# A nanobody against a Flavobacterium tetratricopeptide repeat protein

A tryptophan on a helix was the most distinctive residue of this site, in company with tyrosines, an isoleucine and several charged side chains. The target was a tetratricopeptide repeat protein from Flavobacterium sp. LM5, possibly just one domain of it, and the binder was a 116-residue nanobody. All structures and binding outcomes here were computed, and none was measured.

Target: MIQKLKYLLLLFFANSFLLFSATQSIDSISIYQEWSNYNTKINNYSKSVHFAKKALKYSQLSKNIEAQIEQNFLVGKLYFDLKNFTEASAYFEQSLQLSLGKASDLEK

Starting nanobody: EVQLQASGGGLVQAGGSLRLSCAASRSISSFAAVGWYRQAPGKQRELVASIAIDGDTYYPDSVKGRFAISRDNAENTVYLQMNSLKPEDTAVYYCNTRYSARNQFWGQGTQVTVSS

Backbone model:
């Protein structure tokens, strides 16, 4: 009796943990984009770049190709507005390469 | 639904300190960010402190070095330590939690009044 109850409770906690983890929705990309945008408005470019790169990091961790294309472009645009054309070009190129890889996959 | 209860406001002399608390009805470790905003009469609501899920903090320059945000995930509580208070810090302070920039929740405000 007690052994069966322990087993059922363990299965219940395991299933609840998996369902709880699967239903959580966290969008850290949007939070760091907002912090980056705010710092751009107040001309704090050091923090603006820092948070834009954090948003890019989370897009890469999510393995979402559309998000990675967008975040690379946004980091590139930020560097372009700052007249750092070397960095801007690198991020724009990465965004383009991801876009071309996605289009190539769809053509299969 | 997320419910947030802010407390700890009051009247304090310039140069003094206050600690605000915000208790959440859900685990705060499940939000992308938690933070504090303030609004003085006739002004727009402004961010004064935020802490992201990975522990990064953000402060505007007007409060940097004077205010410190922290959280206690076990108590589902977010804190704002306010030091070296100035009359311009007088405002209603609101806590905020967010799953994203657009999916967010606000607590009731707590009044902070700093007299000279």
């Amino acid at each position: 009796m007690i052994q069966k109850l322990k087993y059922l409770l363990l299965l219940f906690f395991a299933n609840s943990f998996l369902l709880f983890s699967a239903t959580q929705s966290i969008d850290s990309i949007s939070i760091y984009q907002e912090w980056s945008n705010y710092n751009t408005k107040i001309n704090n470019y050091s923090k603006s770049v820092h948070f834009a790169k954090k948003a890019l990091k989370y897009s890469q961790l999510s393995k979402n190709i559309e998000a990675q294309i967008e975040q690379n472009f946004l980091v590139g645009k930020l560097y372009f507005d700052l007249k750092n054309f070397t960095e801007a070009s690198a991020y724009f190129e990465q965004s383009l390469q991801l876009s071309l890889g996605k289009a190539s996959d769809l053509e299969k | 639904e997320v419910q947030l209860q802010a407390s700890g406001g009051g009247l304090v002399q310039a140069g003094g300190s206050l600690r605000l608390s915000c208790a959440a009805s859900r685990s705060i470790s499940s939000f992308a960010a938690v933070g504090w905003y303030r609004q003085a009469p006739g002004k727009q609501r402004e961010l004064v402190a935020s802490i992201a899920i990975d522990g990064d903090t953000y402060y505007p320059d007007s409060v940097k070095g004077r205010f410190a945000i922290s959280r206690d995930n076990a108590e589902n509580t977010v804190y704002l330590q306010m030091n070296s208070l100035k009359p311009e810090d007088t405002a209603v302070y609101y806590c905020n939690t967010r799953y994203s920039a657009r999916n967010q929740f606000w607590g009731q405000g707590t009044q902070v009044t700093v007299s000279s």

Residues are numbered sequentially along each chain, without an antibody numbering scheme. In the starting model, the binder's CDR2 faced target Y32, W35, Y38, K54 and Y58. CDR3 met target D27, S30, I31 and E34, and CDR1 also reached I31. Every substitution was in the binder, and each variant was built on and compared with the reference, the best design up to that point.

## 1. Y99L

Binder Y99, in CDR3, made a backbone-to-backbone hydrogen bond with target D27. Y99L left predicted binding about as it was, and the reference stayed. Leucine kept the same bond, which suggested that the aromatic ring contributed little.

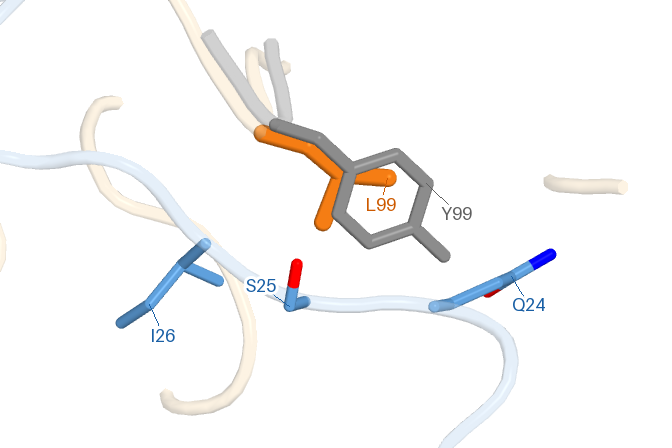
Y99L near target Q24, S25 and I26, with the old side chain gray, the new one orange and target residues blue. These views use one predicted model apiece and draw its polar contacts as dashes; the description keeps to bonds found in a majority of the models.

## 2. A101N

Binder A101, in CDR3, packed against target S30 and hydrogen-bonded to it through the backbone. With A101N, the target was predicted to find the binder a looser partner. The model could not place this variant reliably. A larger, polar side chain may have disturbed the close approach to S30.

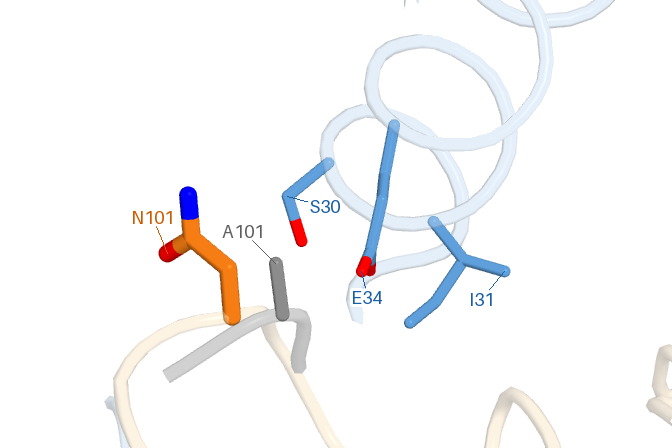
A101N beside target S30, I31 and E34.

## 3. I53T and A101F

Binder I53, in CDR2, only grazed target I26 and S28, while A101 lay against target S30. This variant seemed, in the model, to bind less strongly than the reference. No dependable pose emerged. Phenylalanine may have been too large at 101, as asparagine appeared to be, though I53T could have contributed.

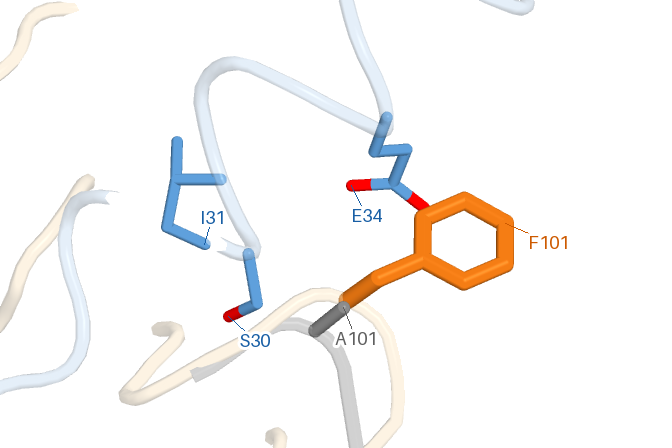
A101F, laid onto the reference pose, with target S30, I31 and E34.

## 4. A33L and Y99N

Binder A33, in CDR1, packed against target I31, and Y99 held the backbone bond to target D27. With both replaced, binding dropped, per the model, and the complex became uncertain. Since position 99 had tolerated leucine, crowding at 33 was a plausible cause, but asparagine at 99 was never tested alone.

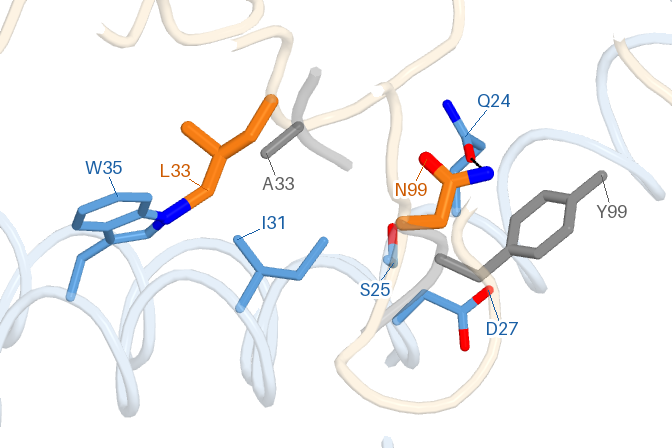
A33L and Y99N with target Q24, S25, D27, I31 and W35.

## 5. S50D and Y58D

Binder S50 and Y58, both in CDR2, rested on target W35, and the tyrosine also reached target Y38. The paired aspartates weakened predicted binding and left no trustworthy pose. Burying negative charges against aromatic rings probably cost more in lost hydration than it returned.

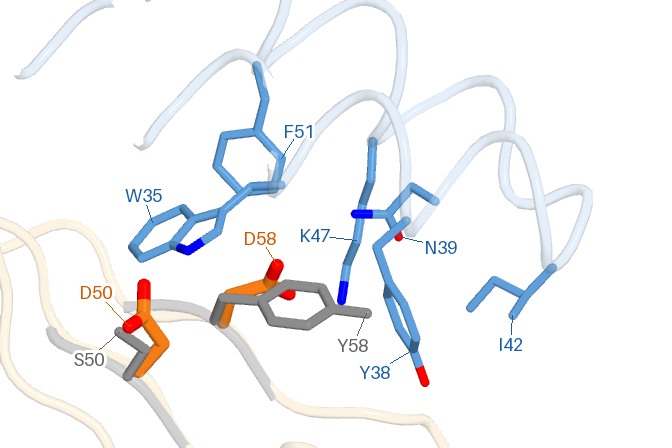
S50D and Y58D, overlaid on the reference pose, near target W35, Y38 and F51.

## 6. A32V and D54V

Binder A32, in CDR1, brushed target I26, D27, S28 and I31. Binder D54, in CDR2, hydrogen-bonded to target Y32 and Y58 and formed a salt bridge with target K54. The two valines made the binder a looser partner in the prediction, with no well-defined placement. Valine at 54 could not make those polar contacts, and valine at 32 may have crowded its neighbours; the effects were inseparable.

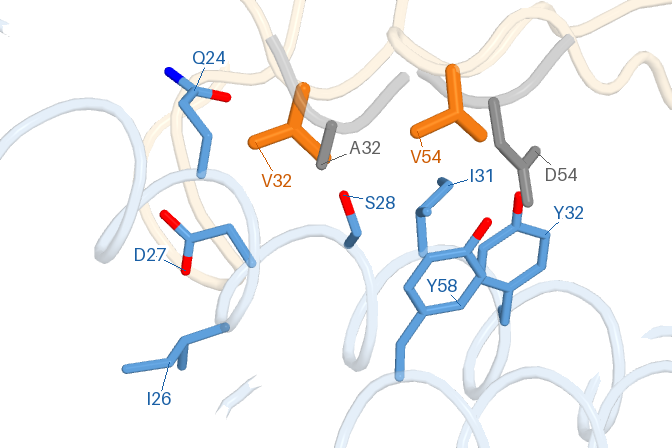
A32V and D54V near target I26, D27, S28, I31, Y32 and Y58.

## 7. S50E and R98A

Binder S50 touched target W35, while R98, in CDR3, packed on target I31 and formed a salt bridge with target E34. The variant was predicted to bind less strongly than the reference. Its pose was unresolved. Alanine could not supply the salt bridge, and glutamate brought charge toward the tryptophan, so either might have been responsible.

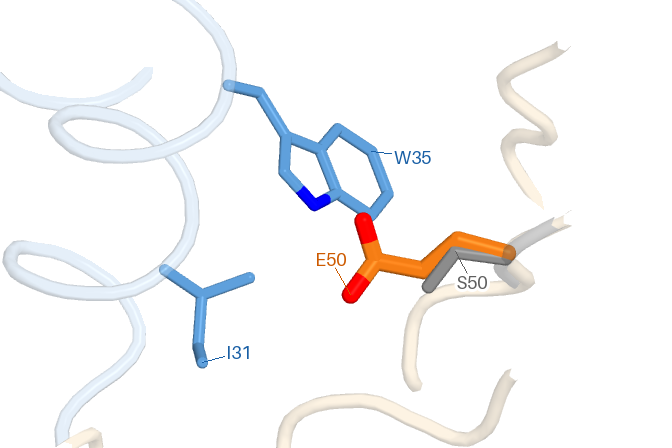
S50E, placed on the reference pose, beside target I31 and W35.

## 8. I51A and A52E

In CDR2, binder I51 made only marginal contact with target W35, whereas A52 packed against both target Y32 and W35. Modelled binding fell, and no convincing complex formed. Glutamate was probably too long and too charged for the space by those rings, although shrinking I51 might also have loosened the loop's support.

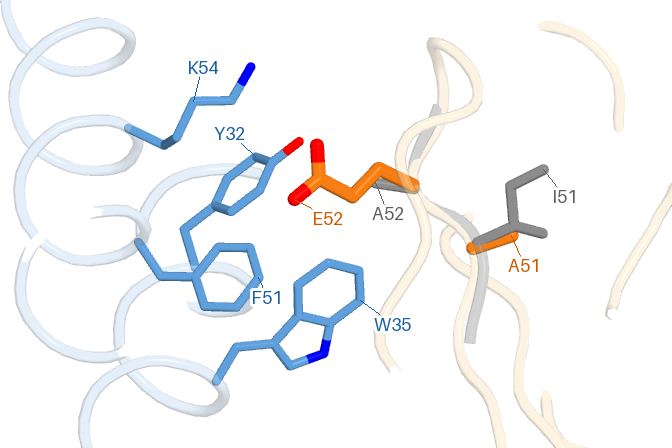
I51A and A52E, laid onto the reference pose, with target Y32, W35, F51 and K54.

## 9. Y99R and S100R

Both CDR3 residues met target D27, Y99 through its backbone and S100 by packing. Two arginines here weakened predicted binding. The model settled on no reliable arrangement, despite the nearby negative charge. Long cationic side chains directly after binder R98 may have repelled one another or reshaped the loop.

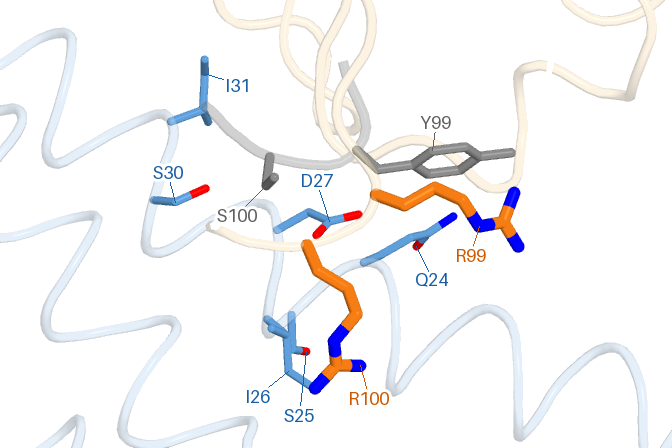
Y99R and S100R near target Q24, S25, I26, D27, S30 and I31.

## 10. A33W

Binder A33 offered only a methyl group to target I31. With tryptophan there, the target was expected to find the binder a looser partner. The variant could not be docked with confidence. This single substitution, consistent with the earlier leucine variant, suggested little spare room at 33.

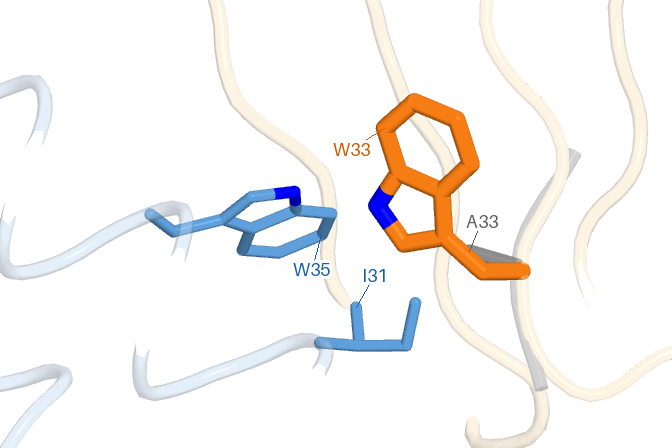
A33W, overlaid on the reference pose, with target I31 and W35.

## 11. D56F and S100D

Binder D56, in CDR2, hydrogen-bonded to target Y32 and formed a salt bridge with target K54; S100 lay against target D27. The variant appeared to bind less strongly in the model, and its position was uncertain. Phenylalanine could make neither polar interaction, while the new aspartate risked repelling D27. Either could have explained the decline.

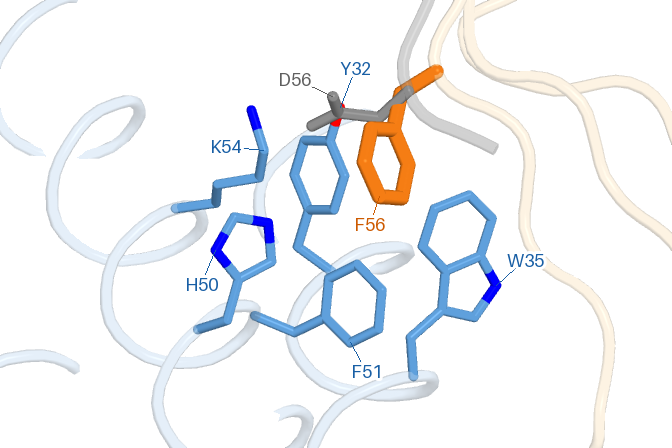
D56F near target Y32, W35, F51 and K54.

## 12. Y58F and S100N

Binder Y58 packed on target W35 and Y38, and S100 on target D27. With both substitutions, binding rose, per the model, and this variant became the reference. F58 kept the aromatic packing, while N100 stayed against D27 and added a hydrogen bond to it. The gain could have come from that bond, from shedding a hydroxyl beside a nonpolar patch, or from both.

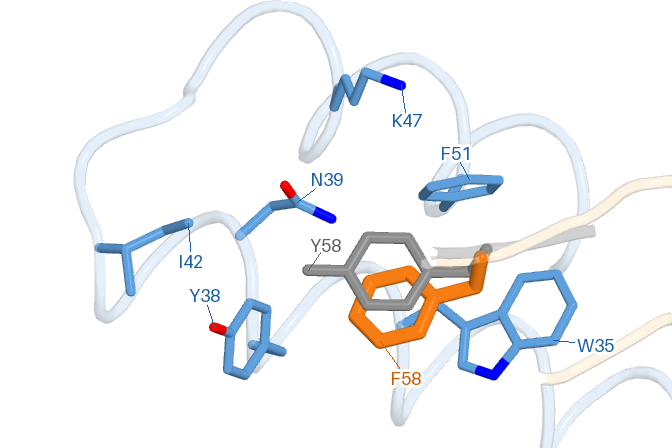
Y58F with target W35, Y38, N39 and F51.

## 13. A52N

Binder A52 sat against target Y32 and W35. A52N weakened predicted binding and gave no credible pose. Because it was made alone, it showed that this position was sensitive in its own right, probably to the added size, the polarity or both.

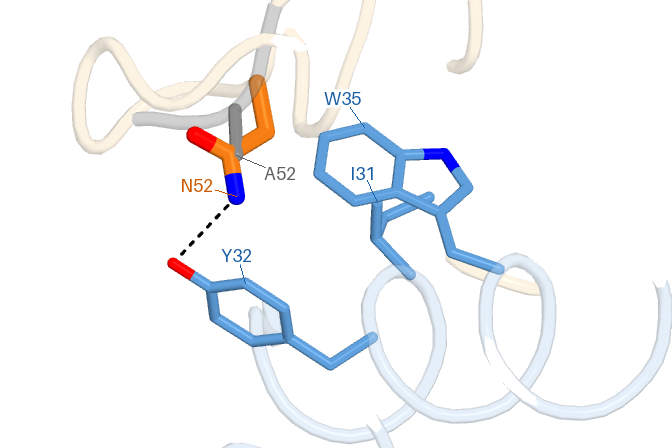
A52N beside target I31, Y32 and W35.

## 14. S50W and A52L

Binder S50 and A52 both contacted target W35, with A52 also touching target Y32. The substitutions made the binder a far looser partner in the prediction. No dependable complex was found. Although hydrophobic side chains generally suit aromatic surfaces, these probably took up space that the target's tryptophan needed.

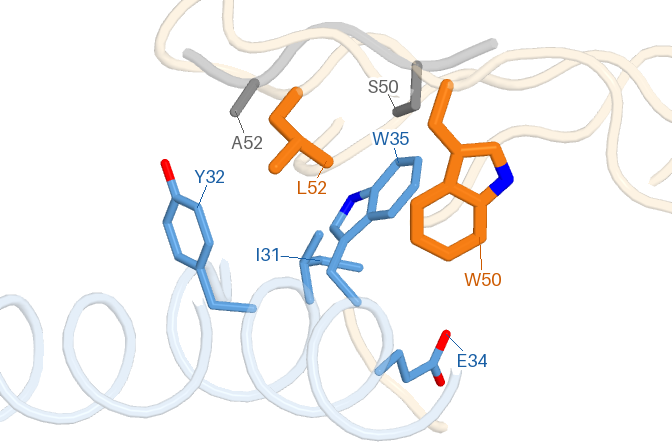
S50W and A52L with target I31, Y32, E34 and W35.

## 15. D54Y and N100S

Binder D54 hydrogen-bonded to target Y32 and Y58 and paired with target K54. N100, here returned to serine, hydrogen-bonded to target D27. This variant seemed to bind more strongly in the model and became the reference.

Binder Y54 packed against target Y32 and Y58, and S100 kept only its packing on D27. New packing also appeared between binder A32 and target S28, binder D56 and target K54, and binder F58 and target F51. Aromatic contact plausibly outweighed the lost polar bonds, something the smaller valine could not offer to the same extent, but D54Y was not tested alone.

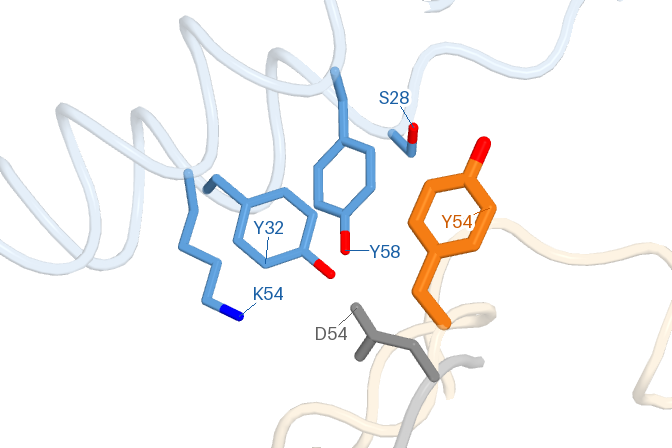
D54Y with target S28, Y32, K54 and Y58.

## 16. D56W and T57V

Binder D56 packed against target Y32 and K54, hydrogen-bonding to the first and forming a salt bridge with the second. Its CDR2 neighbour T57 only skimmed target W35 and F51. Modelled binding dropped sharply, with no reliable pose. Replacing the well-connected aspartate with a bulky ring was the likelier cause, though T57V could not be excluded.

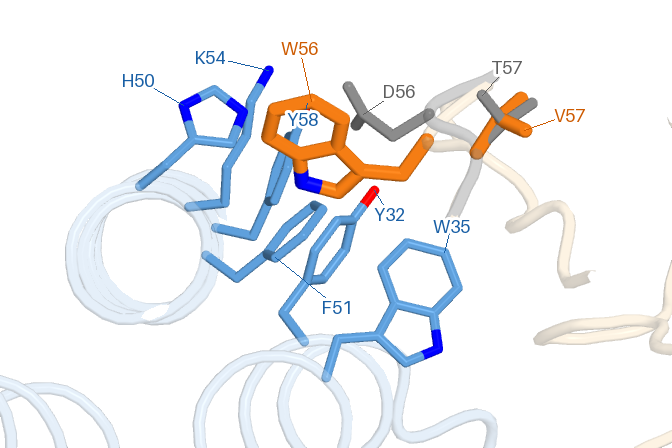
D56W and T57V, laid onto the reference pose, near target Y32, W35, F51 and K54.

## 17. F58L

Binder F58 packed on target W35, Y38 and F51. F58L strengthened predicted binding and was carried forward as the reference. Leucine kept W35 and Y38 but lost F51, and packing also disappeared between binder A32 and target S28 and between binder Y54 and target Y32. These contacts did not explain the gain, though a nonpolar side chain without a ring evidently sufficed here.

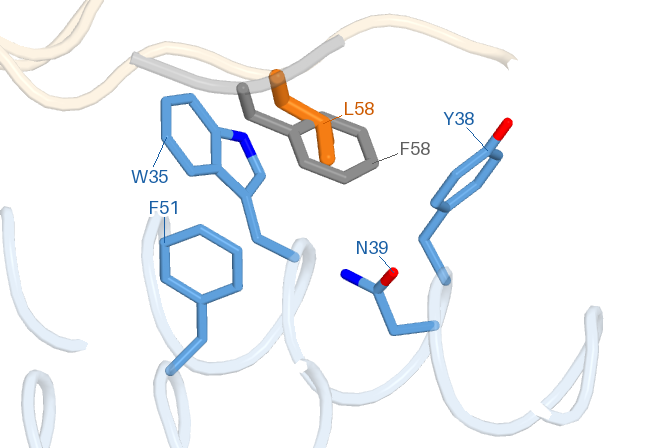
F58L with target W35, Y38, N39 and F51.

## 18. S29A and A52P

Binder S29, in CDR1, lightly touched target I26, and A52 packed on target Y32 and W35. The target was predicted to find this variant a looser partner.

The pose shifted. A29 made no consistent target contact, P52 kept only Y32, and binder D56 lost its hydrogen bond to Y32 and its packing on Y32 and K54. In the framework, binder Y37 gained a hydrogen bond to target E34, and binder L47 packed on E34 and W35. Proline may have distorted CDR2 at a cost these contacts could not repay, although S29A's share was unknown.

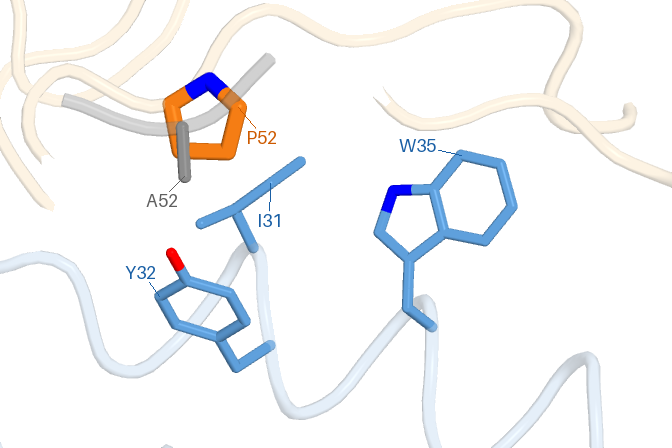
A52P beside target I31, Y32 and W35.

## 19. D56Y

Binder D56 still held target Y32 by a hydrogen bond and target K54 by a salt bridge, packing against both. The D56Y variant was predicted to bind far less strongly than the reference. The model found no secure placement. This isolated substitution agreed with the phenylalanine and tryptophan variants: position 56 apparently needed the aspartate's charge, its compactness or both.

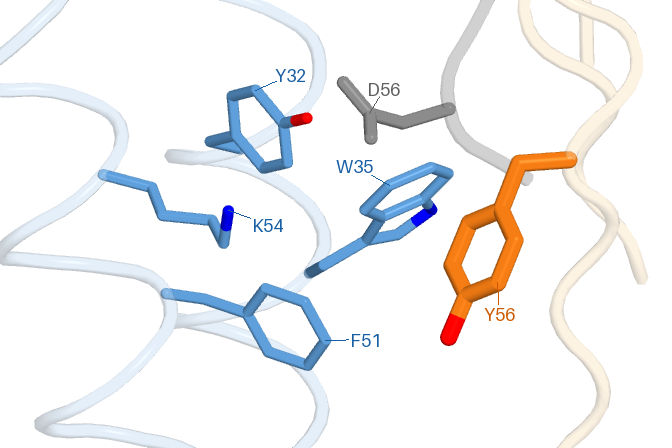
D56Y with target Y32, W35, F51 and K54.

## The final design

The best design was variant 17, which differed from the start by D54Y and Y58L. Its predicted binding was far better than the starting nanobody's, although the modelled interface was only moderately confident.

Final nanobody: EVQLQASGGGLVQAGGSLRLSCAASRSISSFAAVGWYRQAPGKQRELVASIAIYGDTLYPDSVKGRFAISRDNAENTVYLQMNSLKPEDTAVYYCNTRYSARNQFWGQGTQVTVSS

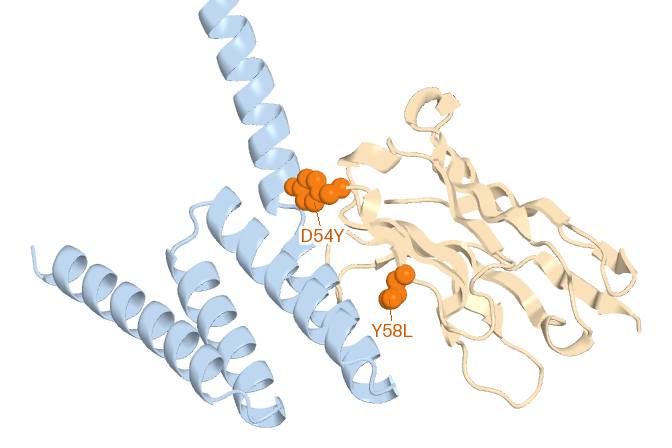
The final complex, with the target pale blue, the binder pale orange and the side chains that differ from the start as orange spheres.

## What this target wanted from a binder

The predictions favored small residues where the binder lay closest: A33 on target I31, S50 and A52 around target W35, and A101 against target S30, where it also touched E34 in the final model. Every variant that enlarged one of these fared worse, though position 50 was only changed in pairs.

Larger side chains suited two CDR2 positions. The predictions favored nonpolar leucine at binder 58, against target W35 and Y38, and the best design carried tyrosine at binder 54, against target Y58. Between them, they favored keeping D56 for its bonds to target Y32 and K54.

In CDR3, binder R98 paired with target E34 and packed on I31, though its value was never isolated. Position 99 bonded to target D27 through the backbone and accepted tyrosine or leucine, while serine and asparagine both appeared at 100 in improved designs. Binder framework K64 remained near the like-charged target K47, an untested possible liability.

The predictions argued against bulk at 33, 50, 52 and 101 and against aromatic rings at 56. Less certainly, they also disfavored acidic side chains against target W35, proline at 52 and added charge at 100.